# Side-chain swaps in a minibinder against a DUF5615 domain-containing protein

The target is a bacterial DUF5615 domain-containing protein, or possibly one domain of it.

Target sequence: MRILLDEDIPIRFRLHFQKEVNVETVEYRGWKGLKNGALLYAAQEHFDVLVTMDNNIPDQQPLQRFKLSVVILRAPSKRLEDLLKLMPELESILSGLQVGQAVRIYPPE

Starting binder sequence: RRFSPEELAVIEELLDEAEEGDEREAMLAVEHFERHGDEPPEDPEIRRAVRRFLRRIARRLARRRQ

Predicted starting complex, target first:
């Protein structure tokens, strides 16, 4: 499983994955600043999942045309501690993601 | 390569002390080591980040010897 973290994800988030998965950042790949269509086009050949906070991607992009899944983190802020609350669900859904699927993850109550 | 729990603790300490720009550079260096180990980075920005990270690690280790 190859995971790409969008540039809006706090850079330390990558350190907190418990599962043994391949996680890279948009910044390390040199893709910072790519618009969503260009990012998805570039990412689909190298990654299985894009993790992002951009809620608009499913409405703006024809995800069925791309070879990856998108997970949208709906945290109350961009702070690391708020996003880390979403990690258990994020890791739980990885094995069930379908190509071209978009999944939104919300904070636990 | 994977970092040991002890190595991660040192990395976390460095990140906690870092200013925002330094945090970003340190994380690029960490990502490089995890992906490529000791191979020299081709990207000049990543190469600079690795060099700065190694200097900060070396400085911290030197303080521990005192």
């Amino acid at each position: 499983m190859r995971i790409l973290l969008d540039e809006d994800i706090p850079i330390r988030f990558r350190l907190h994955f418990q599962k043994e998965v391949n996680v890279e950042t948009v910044e390390y790949r040199g893709w910072k600043g790519l618009k969503n269509g260009a990012l998805l086009y570039a990412a689909q050949e190298h990654f299985d999942v894009l993790v992002t906070m951009d809620n608009n991607i499913p409405d703006q992009q024809p995800l069925q045309r791309f070879k990856l899944s998108v997970v949208i983190l709906r945290a109350p802020s961009k702070r690391l501690e708020d996003l880390l609350k979403l990690m258990p669900e994020l890791e739980s859904i990885l094995s069930g993601l379908q190509v071209g699927q978009a999944v939104r993850i919300y904070p636990p109550e | 390569r994977r970092f040991s729990p002890e190595e991660l603790a040192v990395i976390e300490e460095l990140l906690d002390e870092a200013e925002e720009g330094d945090e970003r550079e340190a994380m690029l260096a960490v990502e490089h080591f995890e992906r490529h180990g000791d191979e020299p980075p081709e990207d000049p920005e990543i190469r600079r980040a690795v060099r700065r990270f190694l200097r900060r690690i070396a400085r911290r280790l030197a303080r521990r010897r005192q």

All structures and binding outcomes here are computed predictions, and none comes from an assay.

1. With I46L, the binder's predicted hold on the target tightens. The starting design has no reliable placement on the target, whereas this mutant settles into one, with L46 in the binder's third helix just grazing target Y28. So light a touch hardly explains the gain. Leucine suits a helix better than β-branched isoleucine does, so the swap may act through the binder's own fold. This mutant becomes the reference, the best design so far.

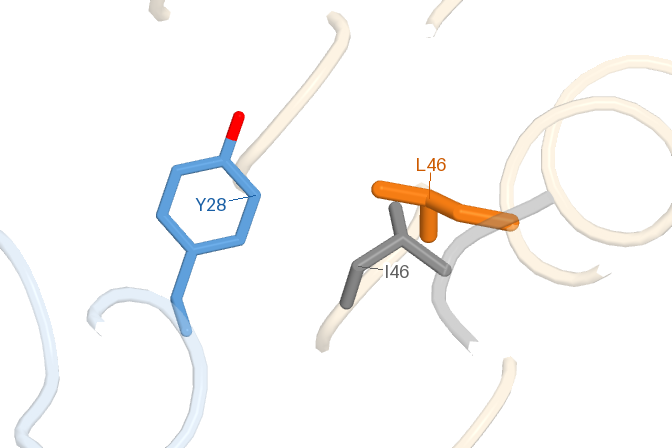
Binder swap I46L beside target Y28, with the old side chain in gray, the new one in orange and target residues in blue. In every panel, a dashed line is a polar contact in that particular model; the discussion ignores those that don't recur across predictions.

2. Judged against the reference, L15M+L28M confers weaker predicted binding. Binder position 15, in the first helix, lies against target R12, and binder position 28, in the second, against target E27 and Y28. The methionines keep these same partners, so the contacts do not account for the decline. Their extra flexibility may carry a cost, but neither swap can be blamed individually.

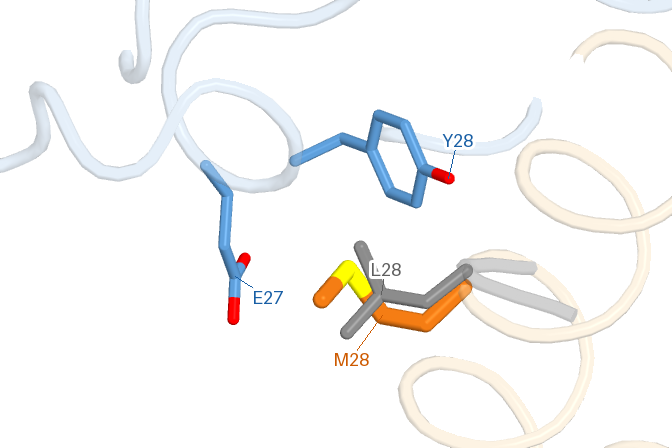
Binder swap L28M with target E27 and Y28.

3. Mutant E12A+E34W has sharply diminished predicted binding. In the reference, binder E12 on the first helix forms a salt bridge with target R12 and a hydrogen bond with target H16, while binder E34 on the second pairs with target R14. The mutant removes both carboxylates and cannot be placed with confidence. Lost charge pairing is a plausible cause, as is the bulk of tryptophan.

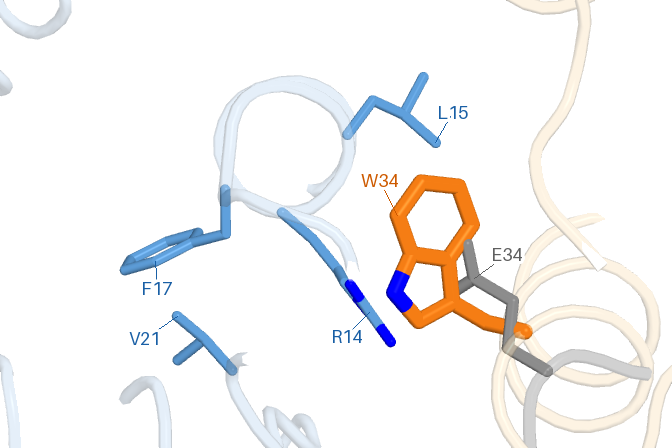
Binder swap E34W with target R14, L15, F17 and V21.

4. For V30Y+E31S, the predicted consequence is much worse binding. Both positions sit in the binder's second helix. V30 only brushes target R14 and L15, but E31 is deeply engaged: it rests against target R14, E24, T25 and Y28, pairs with the charge of R14, and hydrogen-bonds to T25, backbone included. The mutant has no dependable binding mode. Serine may be too short for this network, or tyrosine too large for its site.

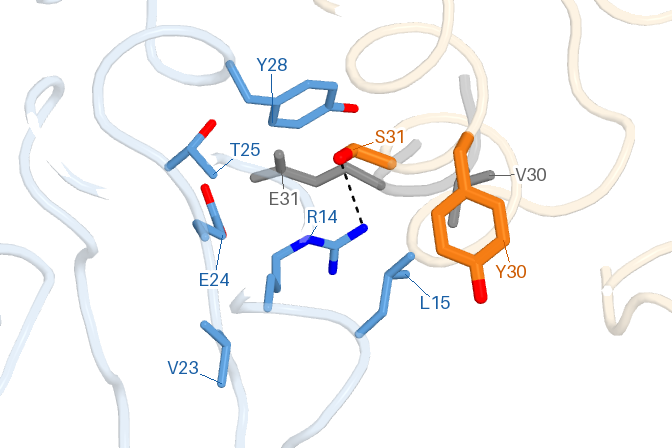
Binder swaps V30Y+E31S with target R14, L15, E24, T25 and Y28.

5. With L28E, the modelled hold on the target loosens greatly. Binder L28 normally covers target E27 and Y28, and with glutamate there the complex has no well-defined arrangement. The likely reason is that a carboxylate is costly to bury against an aromatic ring, especially next to another acid. This single swap suggests that the site needs a nonpolar side chain.

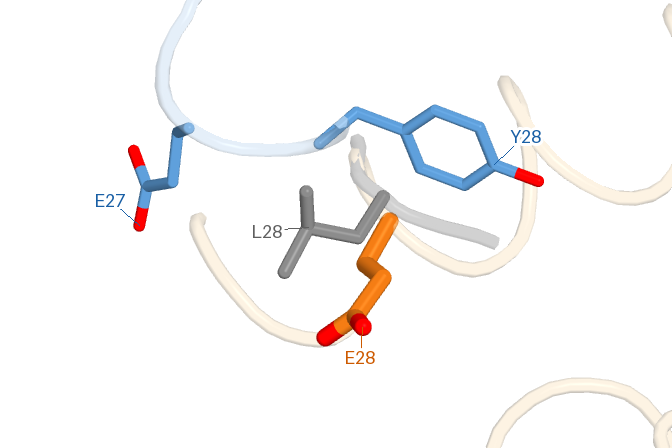
Binder swap L28E with target E27 and Y28.

6. Compared with the reference, F53I confers improved predicted binding. Position 53 lies in the binder's third helix, and neither phenylalanine nor isoleucine keeps a lasting contact with the target, so the interface offers no explanation. A smaller hydrophobic residue might change how the binder's helices fit together. F53I joins I46L in the reference.

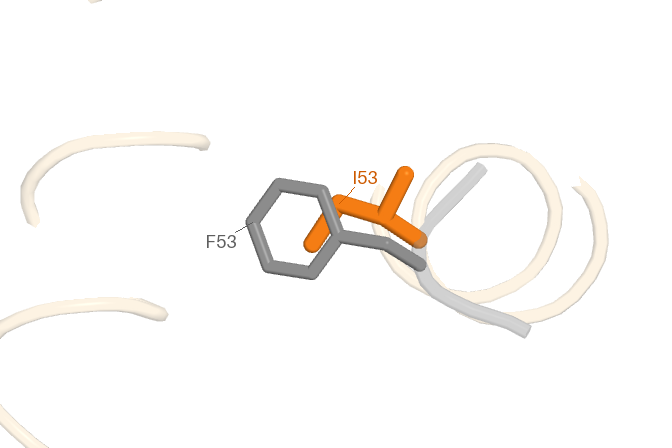
Binder swap F53I, with no target residue near enough to be drawn.

7. Mutant R35L shows enhanced binding in the prediction. Binder R35, on the second helix, makes a salt bridge with target E24 but also sits near the like charge of target R29. Leucine gives up the bridge, stays against E24 and adds contact with target Y28. Elsewhere, the backbone of binder L15 gains a hydrogen bond to target R12, while binder E23 stops lying against that arginine. Nonpolar contact and relief from repulsion apparently outweigh the ion pair. R35L is carried forward.

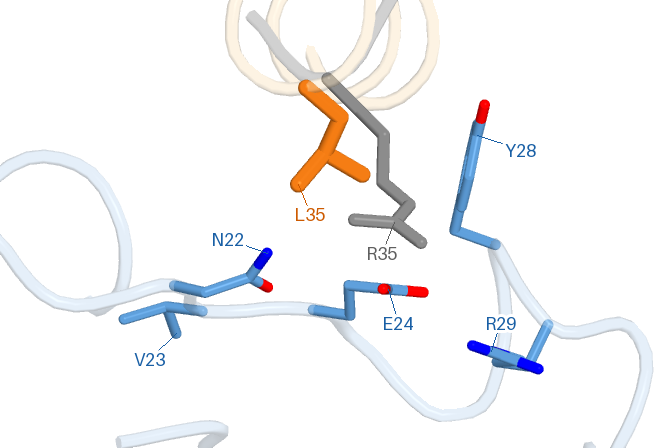
Binder swap R35L with target E24, Y28 and R29.

8. The consequence of L35Y is that predicted binding worsens markedly. Tyrosine still touches target E24 but loses target Y28. The effects spread: binder L15 loses its backbone hydrogen bond to target R12, binder R24 leaves target I11, and binder E23 settles back against target R12. This suggests that the ring fits poorly where leucine sat and shifts the binder as a whole.

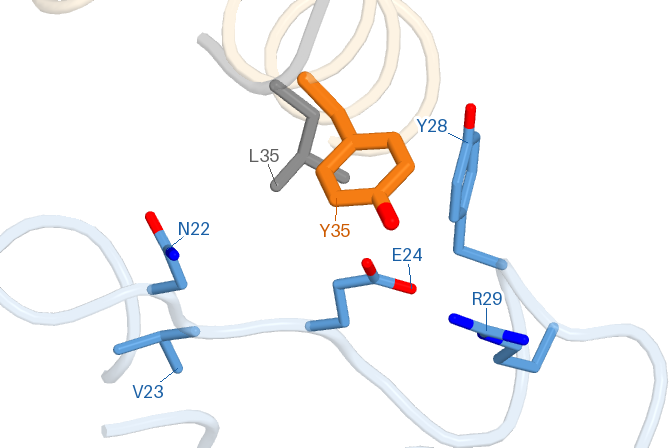
Binder swap L35Y with target E24, Y28 and R29.

9. With L46E, the binder's computed grip loosens. The faint contact between binder L46 and target Y28 disappears, and glutamate finds no steady partner on the target. That loss seems too small to be the whole story. Together with the first mutant, it hints that this third-helix position benefits from a residue that is both nonpolar and comfortable in a helix.

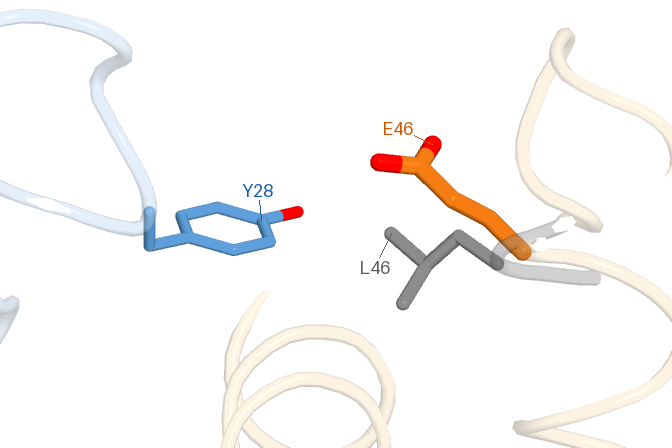
Binder swap L46E near target Y28.

10. Relative to the reference, E23G confers diminished predicted binding. Binder E23, in the second helix, leans on target I11 and forms a salt bridge with target R12. Glycine has no side chain to do either, and the hydrogen bond from the binder's L15 backbone to target R12 also goes. Missing contact and a more flexible backbone could each contribute, so this does not show that the charge itself is needed.

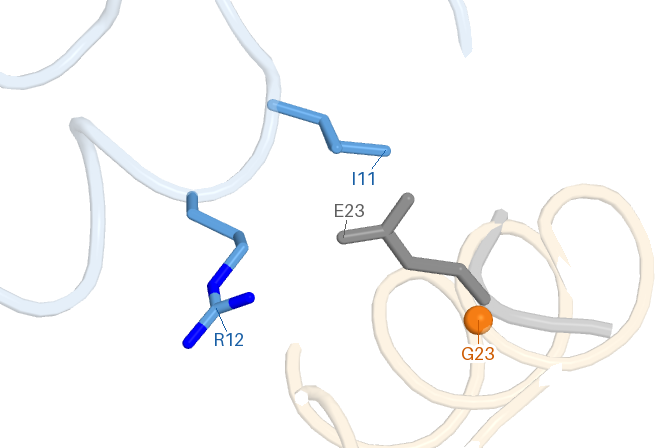
Binder swap E23G with target I11 and R12.

11. In mutant E34L, predicted binding is greatly diminished. Leucine lies against target R14 but cannot replace the salt bridge made by binder E34. Binder E31 also loses its bridge to R14 and moves away from the like charge of target E24, and binder E12 loses its bridge to target R12. A new contact between binder L8 and target L15 does not compensate. The acid at position 34 seems to anchor the wider pattern of charge pairs, which may also bear on E12A+E34W.

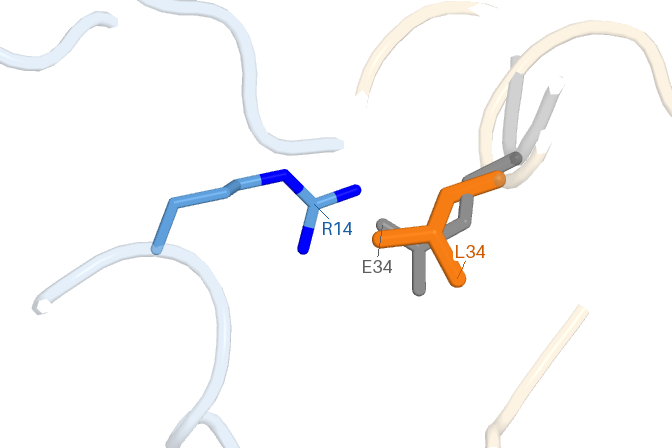
Binder swap E34L with target R14.

12. For L35W, the expected consequence is far poorer binding. Tryptophan touches target N22 and E24 but misses target Y28. As with tyrosine, binder E23 comes to rest on target R12, and the backbone of binder L15 loses its hydrogen bond to that residue. Of the residues tried at position 35, only leucine contacts Y28, so a compact fit probably matters more than sheer hydrophobic area.

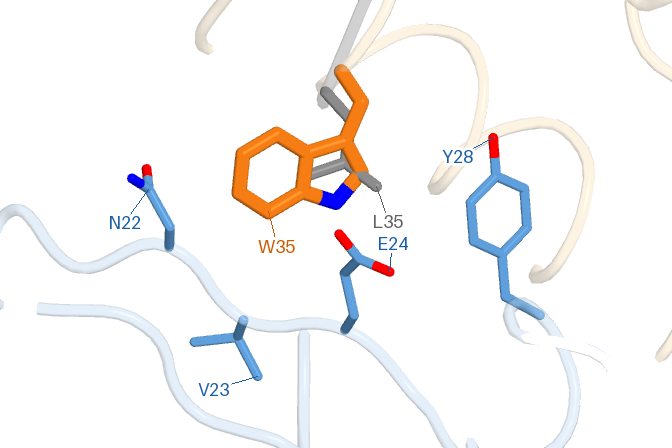
Binder swap L35W with target N22, E24 and Y28.

13. With E31Q, the predicted hold on the target loosens. Glutamine keeps the hydrogen bonds to target T25 and still lies against target R14, E24 and Y28, though no longer against T25. Removing the charge ends the repulsion from E24 but also the salt bridge with R14. The shapes are so similar that the carboxylate appears to be worth having, whether for charge pairing or as a stronger hydrogen-bond acceptor.

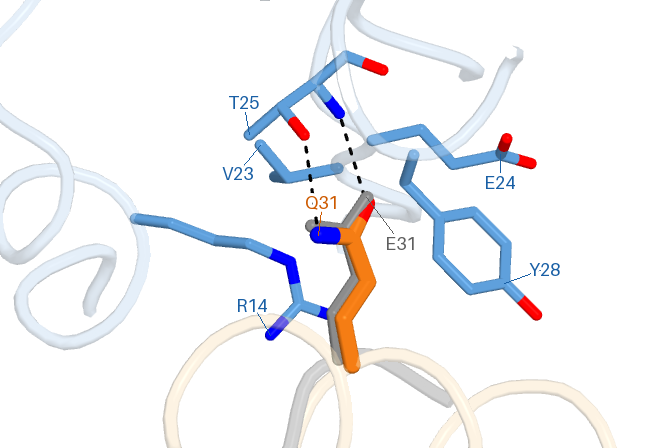
Binder swap E31Q with target R14, E24, T25 and Y28.

14. Judged against the reference, L15D+E31D confers much weaker predicted binding. Binder L15 had met target R12 through both packing and a backbone hydrogen bond, and binder E31 had reached target T25 and its neighbours. The mutant finds no convincing position on the target. Aspartate keeps the charge at position 31 but shortens its reach, removes nonpolar surface at position 15, and is a poor helix former at both. Either swap could be responsible.

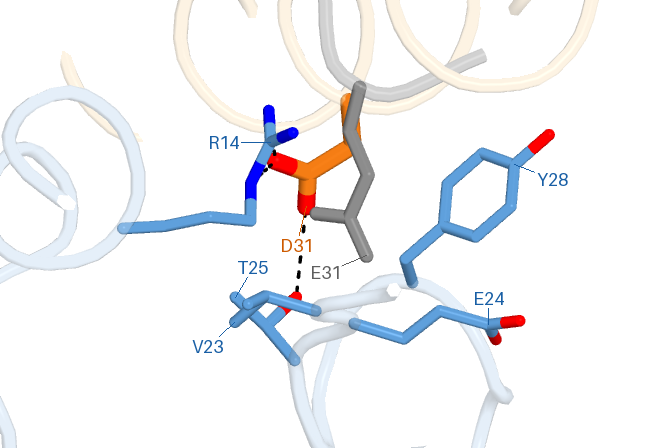
Binder swap E31D with target R14, E24, T25 and Y28.

15. Mutant R24H+M27W has severely diminished predicted binding. On the binder's second helix, R24 touches target I11 and E27 and forms a salt bridge with E27, despite the nearby positive charge of target K32. Binder M27 nestles against target I11 and L15. After the swaps, the binder's placement becomes uncertain. Histidine lacks arginine's reach and dependable charge, and tryptophan may crowd a patch that flexible methionine fits, but the two effects cannot be separated.

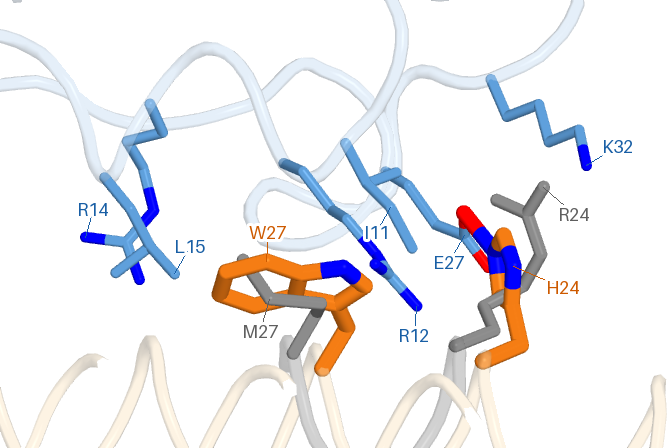
Binder swaps R24H+M27W with target I11, L15, E27 and K32.

16. The consequence of H32Y is that modelled binding worsens. Binder H32, on the second helix, both rests on target Y28 and hydrogen-bonds to it. Tyrosine keeps the packing without the bond. Binder L15 also loses its backbone hydrogen bond to target R12, and binder R24 parts from target I11. The smaller histidine ring probably puts a polar atom where Y28 can use it, while the longer tyrosine does not.

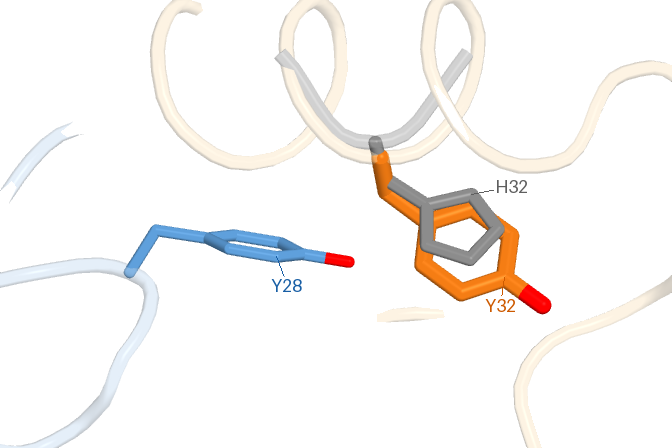
Binder swap H32Y with target Y28.

17. With E12F, the binder's predicted hold is essentially unchanged. The salt bridge to target R12 and the hydrogen bond to target H16 give way to packing of the phenyl ring against target L15 and H16. The two kinds of contact seem to be worth about the same, so binder position 12 does not strictly need a charge. The reference keeps E12.

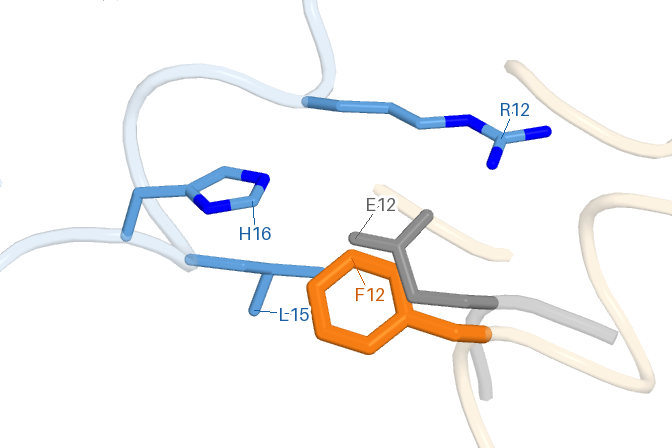
Binder swap E12F with target R12, L15 and H16.

18. Set against the reference, E23V+F33H confers improved predicted binding. Binder V23 lies against target R12, replacing the glutamate's salt bridge to it and contact with target I11. Binder position 33, also in the second helix, has no persistent target contact before or after. The binder's L15 backbone bond to target R12 and its E31 bridge to target R14 both disappear, so neither is indispensable. The contacts do not clearly explain the gain, and neither swap can take sole credit. Both enter the reference.

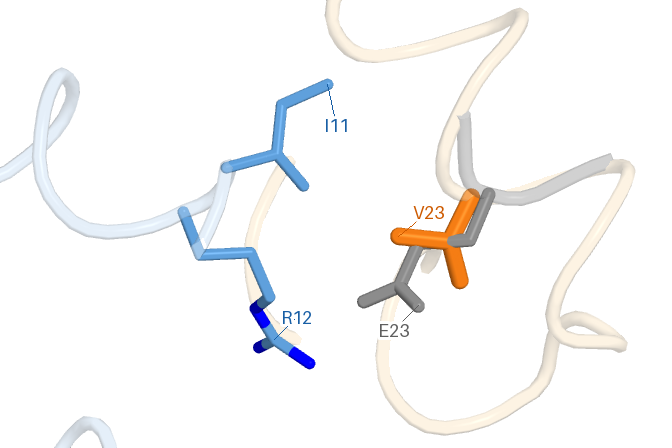
Binder swap E23V with target I11 and R12.

19. Mutant E12D shows diminished binding in the prediction. Aspartate keeps the salt bridge to target R12 and adds a backbone hydrogen bond with it, but loses target H16. Glutamate and phenylalanine, which fare alike at binder position 12, both reach H16. Reach may therefore matter more than charge here, although aspartate's weaker preference for helices could also contribute. E12 stays.

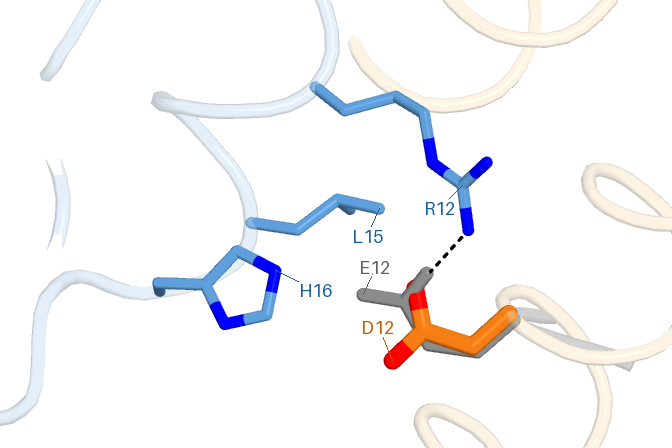
Binder swap E12D with target R12, L15 and H16.

The best design overall carries E23V+F33H+R35L+I46L+F53I. It is predicted to bind far better than the starting design, and its modelled interface is confident.

Final binder sequence: RRFSPEELAVIEELLDEAEEGDVREAMLAVEHHELHGDEPPEDPELRRAVRRILRRIARRLARRRQ

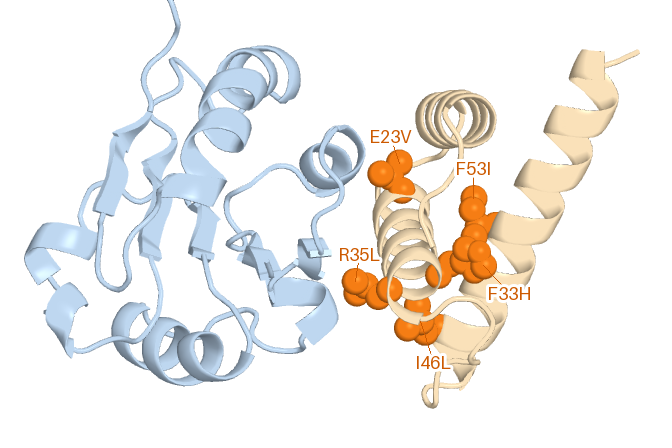
The whole final complex, with the target in pale blue, the binder in pale orange and side chains that differ from the start as orange spheres.

The predictions favor a binder whose second helix carries most of the interface. Around target Y28, they favor leucine at binder positions 28 and 35 and a hydrogen-bonding histidine at 32, with binder H36 also bonding to that tyrosine. They favor glutamate at binder position 34 to pair with target R14, and at 31 to hydrogen-bond with target T25. Binder R24 pairs with target E27, and binder M27 covers target I11, R12 and L15, though these two are only tested together.

Around target R12, the favored design supplies salt bridges from binder E12 and D16 and nonpolar contact from binder L15 and V23. Binder position 12 appears to need a side chain long enough to reach target H16, whether acidic or aromatic. At the edge, binder R2 meets the backbone of target F17 and lies against target E20. Leucine at binder position 46 and isoleucine at 53 are also favored, despite little or no target contact.

The predictions argue against acids at binder positions 28 and 46, large aromatics at 35, tyrosine at 32, glycine at 23, aspartate at 12, and giving up the carboxylate at 31 or 34.